# Design review: a nanobody against a Flavobacterium DUF5071 domain-containing protein

Target, DUF5071 domain-containing protein from Flavobacterium: MNNEDLIPRDKEDLDFIERLKNKSIIEIKEIIPRLLVWLQDGNWPQATPIMKYFQPHVNEIDSELVEILKGNDPSWKYHIINGLLKNSPAKLNENLIAVLRELAQNPSIADQEEEINLLSEEVLNDLE

Starting nanobody, with residues numbered straight along the chain: EVQLVESGGGLVQAGGSLRLSCVASGITKNPLLMAWYRQPPGNERDWVATIMNSNTYYADSVKGRFTVSRDNAKNTLYLQMNSLEPEDTATYYCWDDGYRIWGQGTLVTVSS

Predicted structure:
């Protein structure tokens, strides 16, 4: 019931950050998509703390991240790859590596225009 | 020109079931994320369920009773509501994250 307090109410709400910091992925699993949508656009005040929260947990939310990365929103993909995957302290799991390889090798035209393929390749190269 | 039209609401006795539909028209791409919200009389709109391709997410109050699904060939989002309670009485709204639009709503009334 208290999960609604963990989601920004509007673009000016930053109070959720302190409430979210203390939560595990299991505790918040039902609201993960509603937090991840804050990474879609270029307005960053809520995006940065949400990225910081998810960075160590990328393998726990790989199914959601894979679905975004297979989708049709290149800006969302950019922020997932650059903000979460590139900066994660976790060793990326097989599912995340596979989708990054697909983006690097077979980008859509829209993905290429936003250089998603080049960013994906950069992340993959850093793993070696 | 993108529209969402909900249907399937009505009056149902407590313990009953309903299936809501939300038909999307004018879309060119299947949205990754769609959701159901509800607005009880005199209250704010509450989140009910989200579908993100094959992943589904539910508010605690409906988990185990409601199932969200979609049929991409028909551009239709569904909400199967079982074991309905009077507290489920609300106008149910469809939300499309890709186009950031709401439907008009369909009223569900659950009598005791």
């Amino acid at each position: 019931m208290n999960n609604e307090d963990l989601i920004p109410r509007d673009k000016e709400d930053l109070d959720f950050i302190e409430r979210l910091k203390n939560k595990s992925i299991i505790e918040i699993k039902e609201i993960i998509p509603r937090l991840l949508v804050w990474l879609q656009d270029g307005n960053w005040p809520q995006a940065t703390p949400i990225m910081k929260y998810f960075q160590p947990h990328v393998n726990e939310i790989d199914s959601e991240l894979v679905e975004i990365l297979k989708g049709n929103d290149p800006s969302w993909k950019y922020h997932i790859i650059n903000g979460l995957l590139k900066n994660s302290p976790a060793k990326l799991n097989e599912n995340l590596i596979a989708v990054l390889r697909e983006l690097a090798q077979n980008p859509s035209i829209a993905d290429q225009e936003e250089e998603i393929n080049l960013l994906s390749e950069e992340v993959l190269n850093d793993l070696e | 020109e993108v529209q969402l039209v909900e249907s399937g609401g009505g009056l149902v006795q407590a313990g009953g079931s309903l299936r809501l539909s939300c038909v999307a028209s004018g879309i060119t791409k299947n949205p990754l994320l769609m959701a159901w919200y509800r607005q009880p009389p005199g209250n704010e709109r509450d989140w009910v369920a989200t579908i993100m391709n094959s992943n589904t997410y539910y508010a605690d109050s409906v988990k185990g009773r409601f199932t969200v699904s979609r049929d991409n060939a028909k551009n239709t989002l569904y909400l199967q509501m079982n074991s309905l309670e009077p507290e489920d009485t609300a106008t149910y709204y469809c939300w499309d994250d890709g186009y950031r639009i709401w439907g008009q709503g369909t009223l569900v009334t659950v009598s005791s």

Nothing here was tested at the bench; the structures and the effects on binding are all a model's predictions.

## Isoleucine in place of Leu33, asparagine in place of Ser54

Given isoleucine in place of Leu33 and asparagine in place of Ser54, the mutant was expected to fall far short of the working design, here the starting nanobody, in binding the target. Leu33 sits in CDR1 and had only light contact with the target's Pro33 and Val37. As isoleucine it rested against the target's Trp76 instead. Ser54, in CDR2, had no lasting contact with the target, and neither did the asparagine. These contacts don't account for so large a predicted drop, and the pair can't be separated. Neither edit was kept.

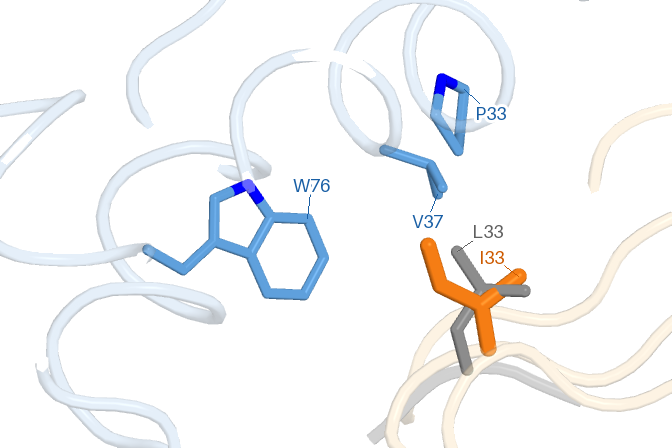
Isoleucine in place of Leu33, with the old side chain in gray, the new one in orange and the target's Pro33, Val37 and Trp76 in blue. Only one of the repeated predictions is pictured each time, with dashes for its possible hydrogen bonds; the discussion ignores those that don't recur across predictions.

## Arginine in place of Asn30, aspartate in place of Tyr57

With arginine in place of Asn30 and aspartate in place of Tyr57, the mutant was expected to bind much less tightly. The model could not place it reliably on the target, so its new contacts can't be read. In the working design, Asn30 of CDR1 only brushed the target's Asn72. Tyr57 of CDR2 did far more: it lay against the target's Glu30, Pro33 and Glu64, and hydrogen-bonded to Glu64. Aspartate would put a negative charge near two glutamates, a likely source of repulsion, though this mutant alone can't say which edit mattered. The starting nanobody remained the working design.

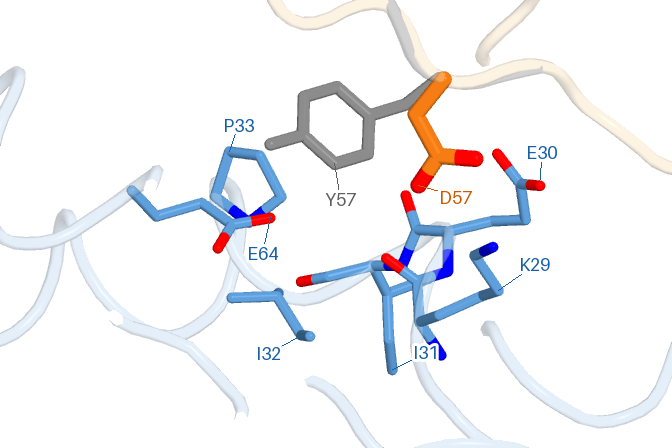
Aspartate in place of Tyr57, laid onto the earlier design's pose, near the target's Glu30, Pro33 and Glu64.

## Aspartate in place of Tyr57

Aspartate in place of Tyr57, now on its own, gave a predicted affinity far below that of the working design. Again no trustworthy placement emerged. The binder's Asn30 was untouched this time, so the change at Tyr57 was enough by itself for a large predicted loss. The likely reason is the one suggested above: a small, negatively charged side chain replaces an aromatic one beside the target's Glu30 and Glu64. The edit was dropped.

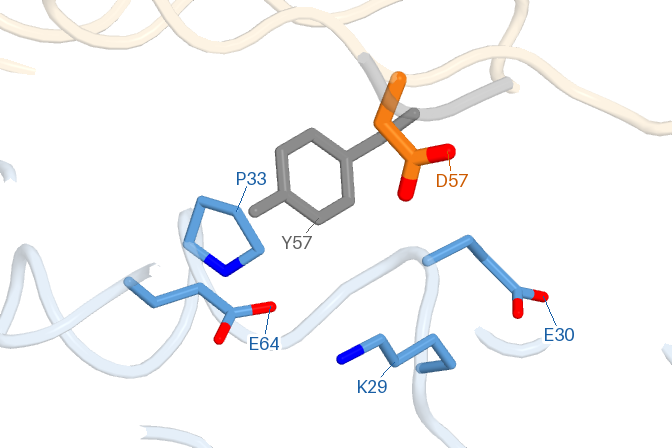
Aspartate in place of Tyr57 as a single edit, beside the target's Glu30, Pro33 and Glu64.

## Asparagine in place of Arg100

Given asparagine in place of Arg100, the mutant was expected to fall short of the working design in binding the target. Arg100 is in CDR3, where it hydrogen-bonded to the target's Gln40. The asparagine made no lasting contact. It is polar too, so polarity alone was evidently not sufficient; its shorter side chain probably failed to reach. Arg100 stayed in the working design.

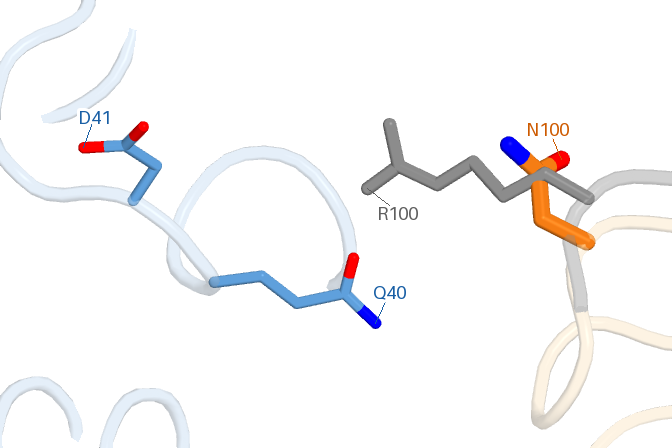
Asparagine in place of Arg100, with the target's Gln40 and Asp41.

## Isoleucine in place of Leu33, valine in place of Tyr57

With isoleucine in place of Leu33 and valine in place of Tyr57, the mutant was expected to bind much less tightly. The whole binder settled in a different pose. Ile33 now touched the target's Trp38, and Val57 lay against the target's Pro33 and Arg34, with the contacts to Glu30 and Glu64 gone. Valine has no polar group with which to replace tyrosine's hydrogen bond to Glu64, which may be part of the reason. With two edits and a shifted pose, the blame can't be divided. Neither was carried forward.

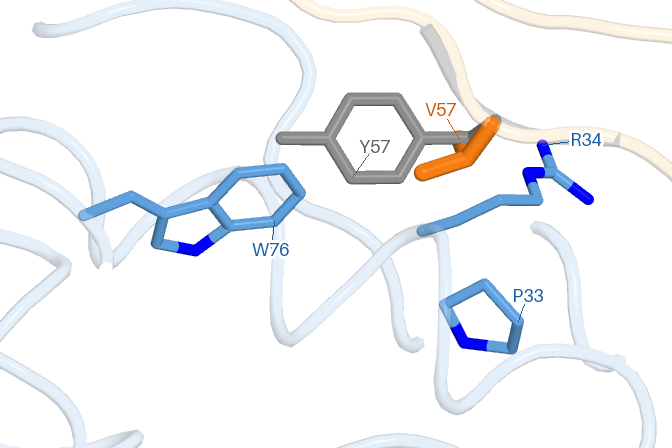
Valine in place of Tyr57, with the old binder laid onto the new pose, near the target's Pro33, Arg34 and Trp76.

## Serine in place of Leu33, isoleucine in place of Tyr57, histidine in place of Asp97

Serine in place of Leu33, isoleucine in place of Tyr57 and histidine in place of Asp97 together gave a lower predicted affinity than the working design. The pose shifted here as well. Ser33 found no steady partner. Ile57 met the target's Pro33, Arg34 and Val37 but lost the hydrogen bond to Glu64. Asp97, in CDR3, had hydrogen-bonded to the target's Gln40; His97 only grazed the target's Arg9. Isoleucine, like valine, can cover a greasy surface but can't make tyrosine's polar contact, a plausible contributor among three edits. The working design was unchanged.

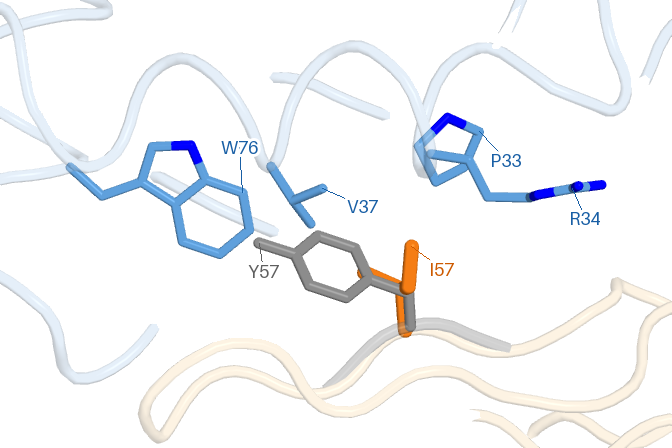
Isoleucine in place of Tyr57, with the old binder laid onto the new pose, near the target's Pro33, Arg34, Val37 and Trp76.

## Aspartate in place of Ser54, tryptophan in place of Tyr57

Given aspartate in place of Ser54 and tryptophan in place of Tyr57, the mutant was expected to fall far short of the working design in binding the target. The model gave no dependable placement. Ser54 had been making no steady contact, whereas Tyr57 held its place against Glu30, Pro33 and Glu64. Tryptophan keeps an aromatic ring but is bulkier and lacks tyrosine's hydroxyl, so aromaticity alone may not satisfy this spot. The new aspartate could also have contributed. Both edits were set aside.

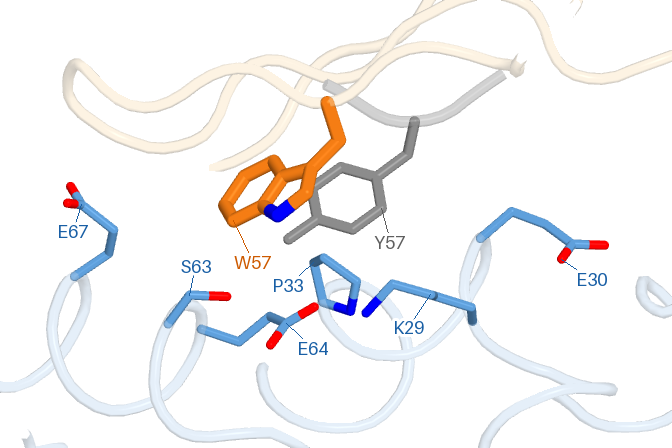
Tryptophan in place of Tyr57, with the target's Glu30, Pro33, Ser63, Glu64 and Glu67.

## Isoleucine in place of Asn55

With isoleucine in place of Asn55, the mutant was expected to bind more tightly. Asn55, in CDR2, had made only slight contact with the target's Ser63, Glu64 and Glu67. Ile55 sat firmly against Ser63 and Glu64, and the binder's Leu33 now also rested on the target's Pro33. A larger, nonpolar side chain probably buries more surface here than asparagine did. This was a single edit, so the predicted gain belongs to it. Ile55 was carried forward into the working design.

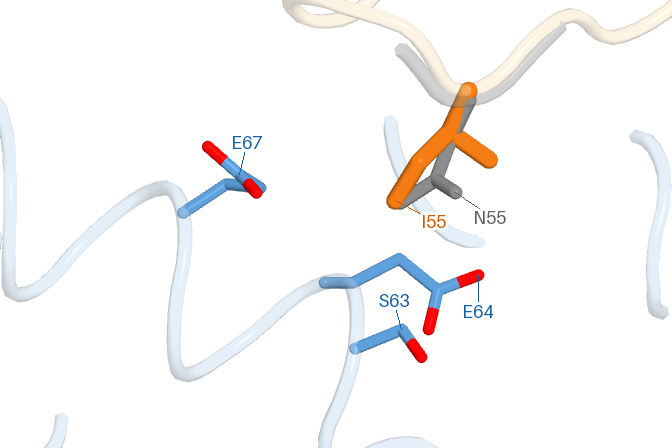
Isoleucine in place of Asn55, beside the target's Ser63, Glu64 and Glu67.

## Asparagine in place of Asp97

Asparagine in place of Asp97 left predicted affinity about level with the working design. The hydrogen bond from Asp97 to the target's Gln40 disappeared, leaving Asn97 in loose contact with Val37, Gln40 and Trp76. Elsewhere, the binder's Leu32 lost its contact with Trp76, and its Leu33 lost the one with Pro33. Those losses would suggest a weaker binder, yet the prediction barely moved, and the contacts don't explain why. The edit was not adopted.

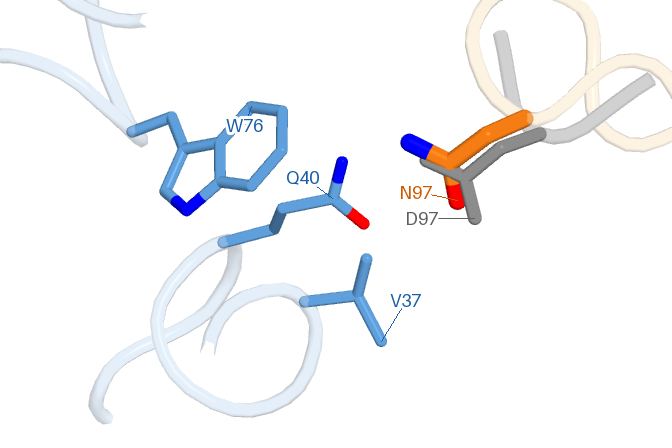
Asparagine in place of Asp97, with the target's Val37, Gln40 and Trp76.

## Isoleucine in place of Leu32 and of Leu33, arginine in place of Tyr57

Given isoleucine in place of both Leu32 and Leu33, and arginine in place of Tyr57, the mutant was expected to fall far short of the working design in binding the target. Its placement was too uncertain to read. Before the edits, Leu32 of CDR1 touched the target's Glu67, Ile68 and Trp76, Leu33 touched Pro33, and Tyr57 held its usual contacts. Arginine's positive charge might look attractive beside Glu30 and Glu64, but it brought no predicted benefit in this company. Which edit did the harm can't be told. All three were discarded.

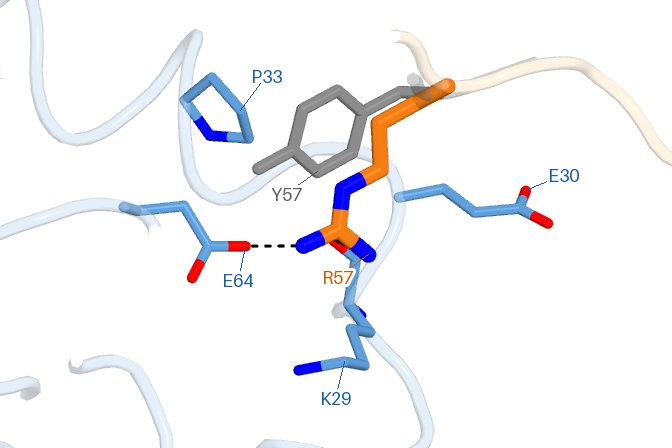
Arginine in place of Tyr57, near the target's Glu30, Pro33 and Glu64.

## Asparagine in place of Ile55, leucine in place of Tyr57

With asparagine restored in place of Ile55 and leucine in place of Tyr57, the mutant was expected to bind much less tightly. No reliable pose came out. The first edit undid the contact of Ile55 with the target's Ser63 and Glu64. The second removed Tyr57, and leucine can't form a side-chain hydrogen bond to Glu64. Either could have hurt, and the two weren't separated. The working design kept both Ile55 and Tyr57.

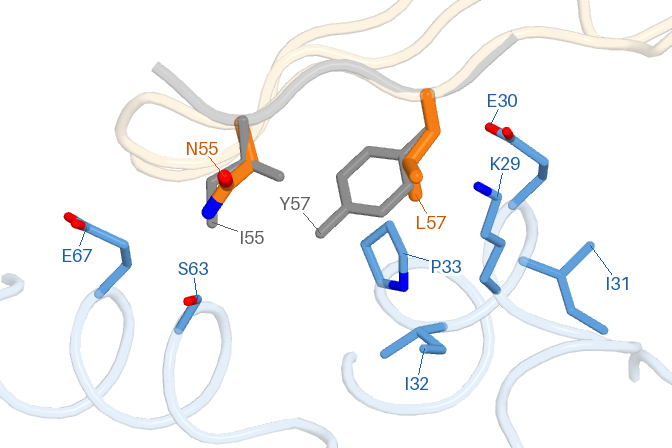
Leucine in place of Tyr57 and asparagine in place of Ile55, laid onto the earlier design's pose, with the target's Glu30, Pro33, Ser63 and Glu67.

## Serine in place of Arg100

Serine in place of Arg100 gave a lower predicted affinity than the working design. The hydrogen bond to the target's Gln40 was lost, and Ser100 touched nothing steadily. Other contacts went too: the binder's Leu32 with Glu67, its Thr50 with Pro33, and the hydrogen bond from the backbone of its Tyr58 to Glu30. As with asparagine earlier, the side chain is polar but short, so reach again seems the likelier shortfall. Arg100 was retained.

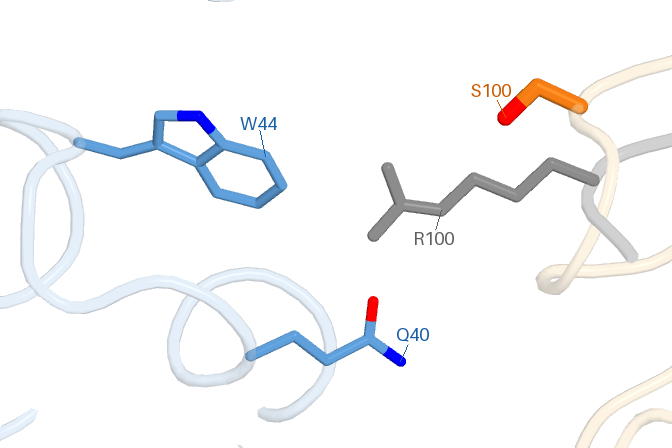
Serine in place of Arg100, with the target's Gln40 and Trp44.

## Asparagine in place of Leu32, leucine in place of Met52, arginine in place of Ser54

Given asparagine in place of Leu32, leucine in place of Met52 and arginine in place of Ser54, the mutant was expected to surpass the working design in binding the target. Asn32 gave up Leu32's greasy contacts for a hydrogen bond to the target's Asn72. Leu52, in CDR2, kept Met52's contacts with Pro33, Glu64 and Ile68, and exchanged Glu67 for Trp76. Arg54 formed a salt bridge with Glu67, where serine had done nothing steady.

Around them, the backbone of the binder's Asn30 hydrogen-bonded to Asn72, the side chain of Asn53 did so to the backbone of Glu67, and Ile55 reached Glu67. Lys63 lost its packing against Glu30. The pairing of opposite charges at Arg54 is an appealing explanation, but the three edits came together and share the credit. All three joined the working design.

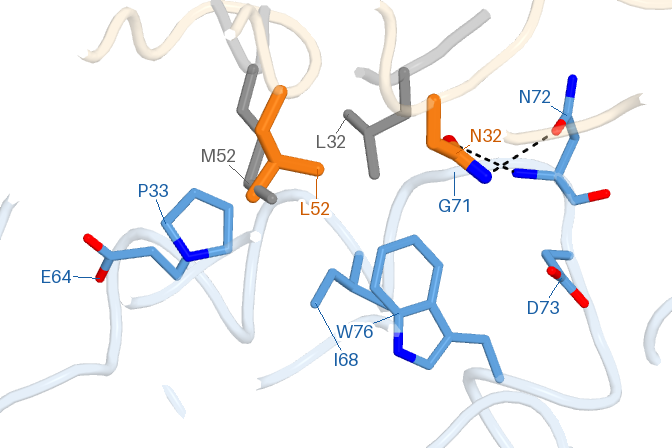
Leucine in place of Met52 and asparagine in place of Leu32, with the target's Pro33, Glu64, Ile68, Asn72 and Trp76.

## Leucine in place of Ile55, lysine in place of Arg100

With leucine in place of Ile55 and lysine in place of Arg100, the mutant was expected to bind more tightly. Leu55 touched the same target residues as Ile55: Ser63, Glu64 and Glu67. Lys100 kept the hydrogen bond to Gln40 but gave up arginine's contact with the target's Trp44. On contacts alone the two designs look nearly alike, so the source of the predicted gain is unclear, and it can't be assigned to either edit. Both were carried forward.

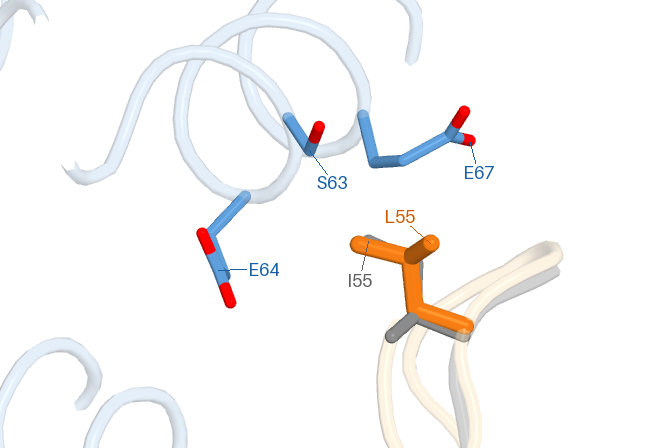
Leucine in place of Ile55, beside the target's Ser63, Glu64 and Glu67.

## Leucine in place of Lys29, glutamate in place of Asp97, valine in place of Lys100

Leucine in place of Lys29, glutamate in place of Asp97 and valine in place of Lys100 together gave a predicted affinity far below that of the working design. Lys29, in CDR1, had only skimmed the target's Asn72, and Leu29 held nothing steadily. Glu97 stayed against Val37 but lost Asp97's hydrogen bond to Gln40. Val100 lost the other hydrogen bond to Gln40, as expected of a side chain with no polar group. The binder's Asn32 also let go of Asn72. The three effects can't be disentangled, and none of the edits was kept.

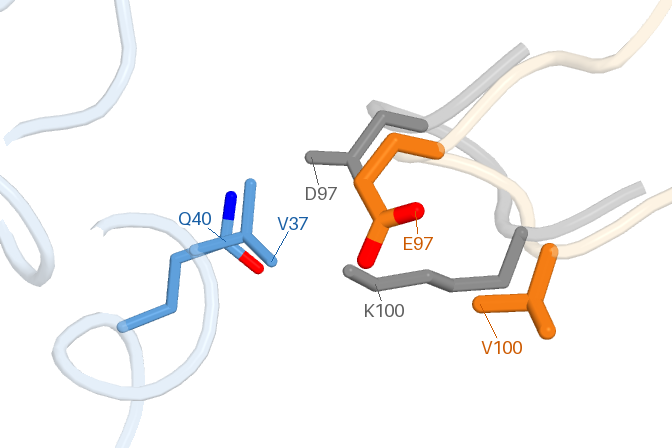
Glutamate in place of Asp97 and valine in place of Lys100, with the target's Val37 and Gln40.

## Alanine in place of Tyr57, tyrosine in place of Asp97, arginine in place of Lys100

Given alanine in place of Tyr57, tyrosine in place of Asp97 and arginine in place of Lys100, the mutant was expected to fall short of the working design in binding the target. Ala57 touched only Glu30, losing Pro33 and Glu64, as its small size would suggest. Tyr97 lay on the target's Arg34 and Val37, and Arg100 on Trp44, but neither kept a hydrogen bond to Gln40.

Leu52 and Asn53 of the binder picked up contacts with Glu67. Against that, Asn32 lost its bond to Asn72, Trp47 its contact with Glu30 and Leu52 its contact with Glu64, while the binder's Asp60 came close to the like-charged Glu30. No single edit can be held responsible. The working design stood.

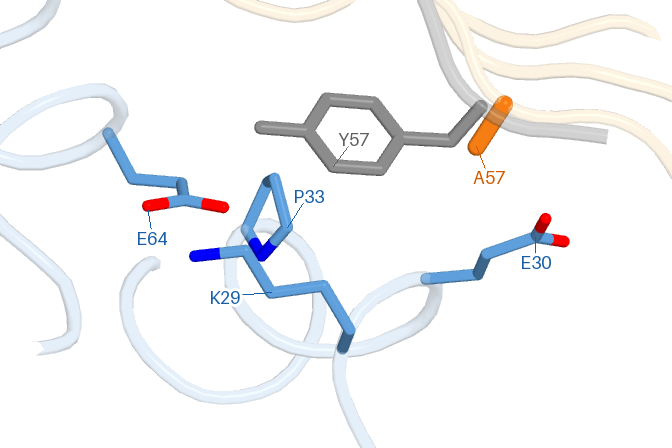
Alanine in place of Tyr57, near the target's Glu30, Pro33 and Glu64.

## Serine in place of Lys29

With serine in place of Lys29, the mutant was expected to bind about as tightly as the working design. Both side chains made only passing contact with the target's Asn72. With so little resting on this residue, losing its length and positive charge probably cost little. The edit offered no predicted advantage, and Lys29 was kept.

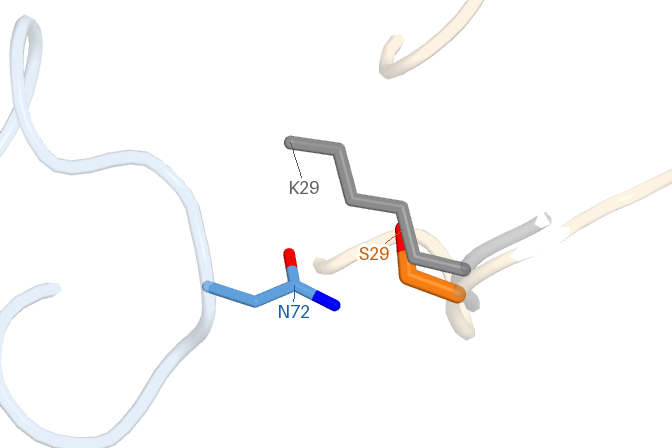
Serine in place of Lys29, with the target's Asn72.

## Isoleucine in place of Lys29, valine in place of Tyr57

Isoleucine in place of Lys29 and valine in place of Tyr57 gave a predicted affinity far below that of the working design. The model again found no dependable placement. Lys29 had contributed little, whereas Tyr57 still lay against Glu30, Pro33 and Glu64 with its hydrogen bond to Glu64. Losing that polar contact is a reasonable suspect, but Ile29 was not tested alone. Neither edit was adopted.

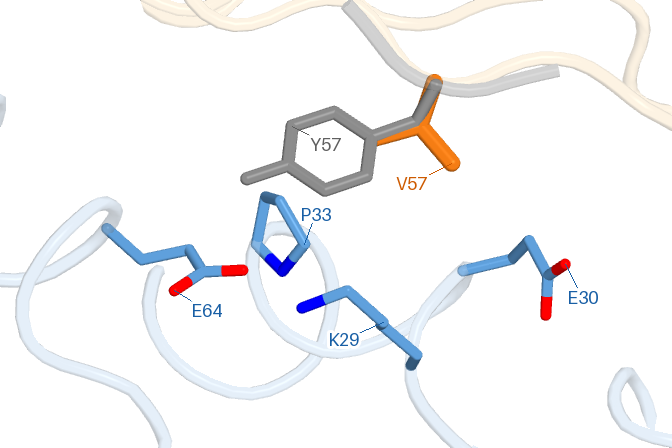
Valine in place of Tyr57, near the target's Glu30, Pro33 and Glu64.

## The final design

The best design overall was the one carrying Asn32, Leu52, Arg54, Leu55 and Lys100, predicted to bind far better than the starting nanobody.

Final nanobody: EVQLVESGGGLVQAGGSLRLSCVASGITKNPNLMAWYRQPPGNERDWVATILNRLTYYADSVKGRFTVSRDNAKNTLYLQMNSLEPEDTATYYCWDDGYKIWGQGTLVTVSS

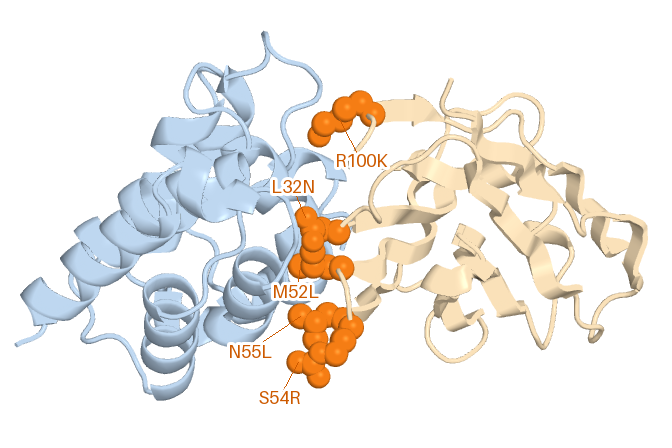
The whole final complex, with the target in pale blue, the binder in pale orange and the side chains that differ from the start as orange spheres.

## What this target wants from a binder

The predictions favor keeping tyrosine at binder position 57, where it meets the target's Glu30, Pro33 and Glu64. Aspartate was damaging there on its own. Valine, isoleucine, tryptophan, arginine, leucine and alanine all appeared in losing mutants, though always with other edits. An aromatic side chain that can also hydrogen-bond seems the safest choice, and added negative charge is best avoided.

At position 55, beside Ser63, Glu64 and Glu67, a branched nonpolar side chain is favored over asparagine. Isoleucine earned that alone; leucine's further gain was shared with Lys100. At position 100, a long side chain able to hydrogen-bond to Gln40 is favored. Asparagine and serine each fell short alone, while lysine did well alongside Leu55.

Asn32, Leu52 and Arg54 are worth keeping as a set, since their separate worth is unknown. They offer a polar contact for Asn72, a nonpolar one around Pro33 and Ile68, and a positive charge for Glu67. Position 97 tolerated asparagine, so its hydrogen bond to Gln40 looks less critical than the contacts suggest. Position 29 tolerated serine, and it offers little to build on. Changes at Leu33 appeared only in losing combinations, so leaving it alone is the cautious course.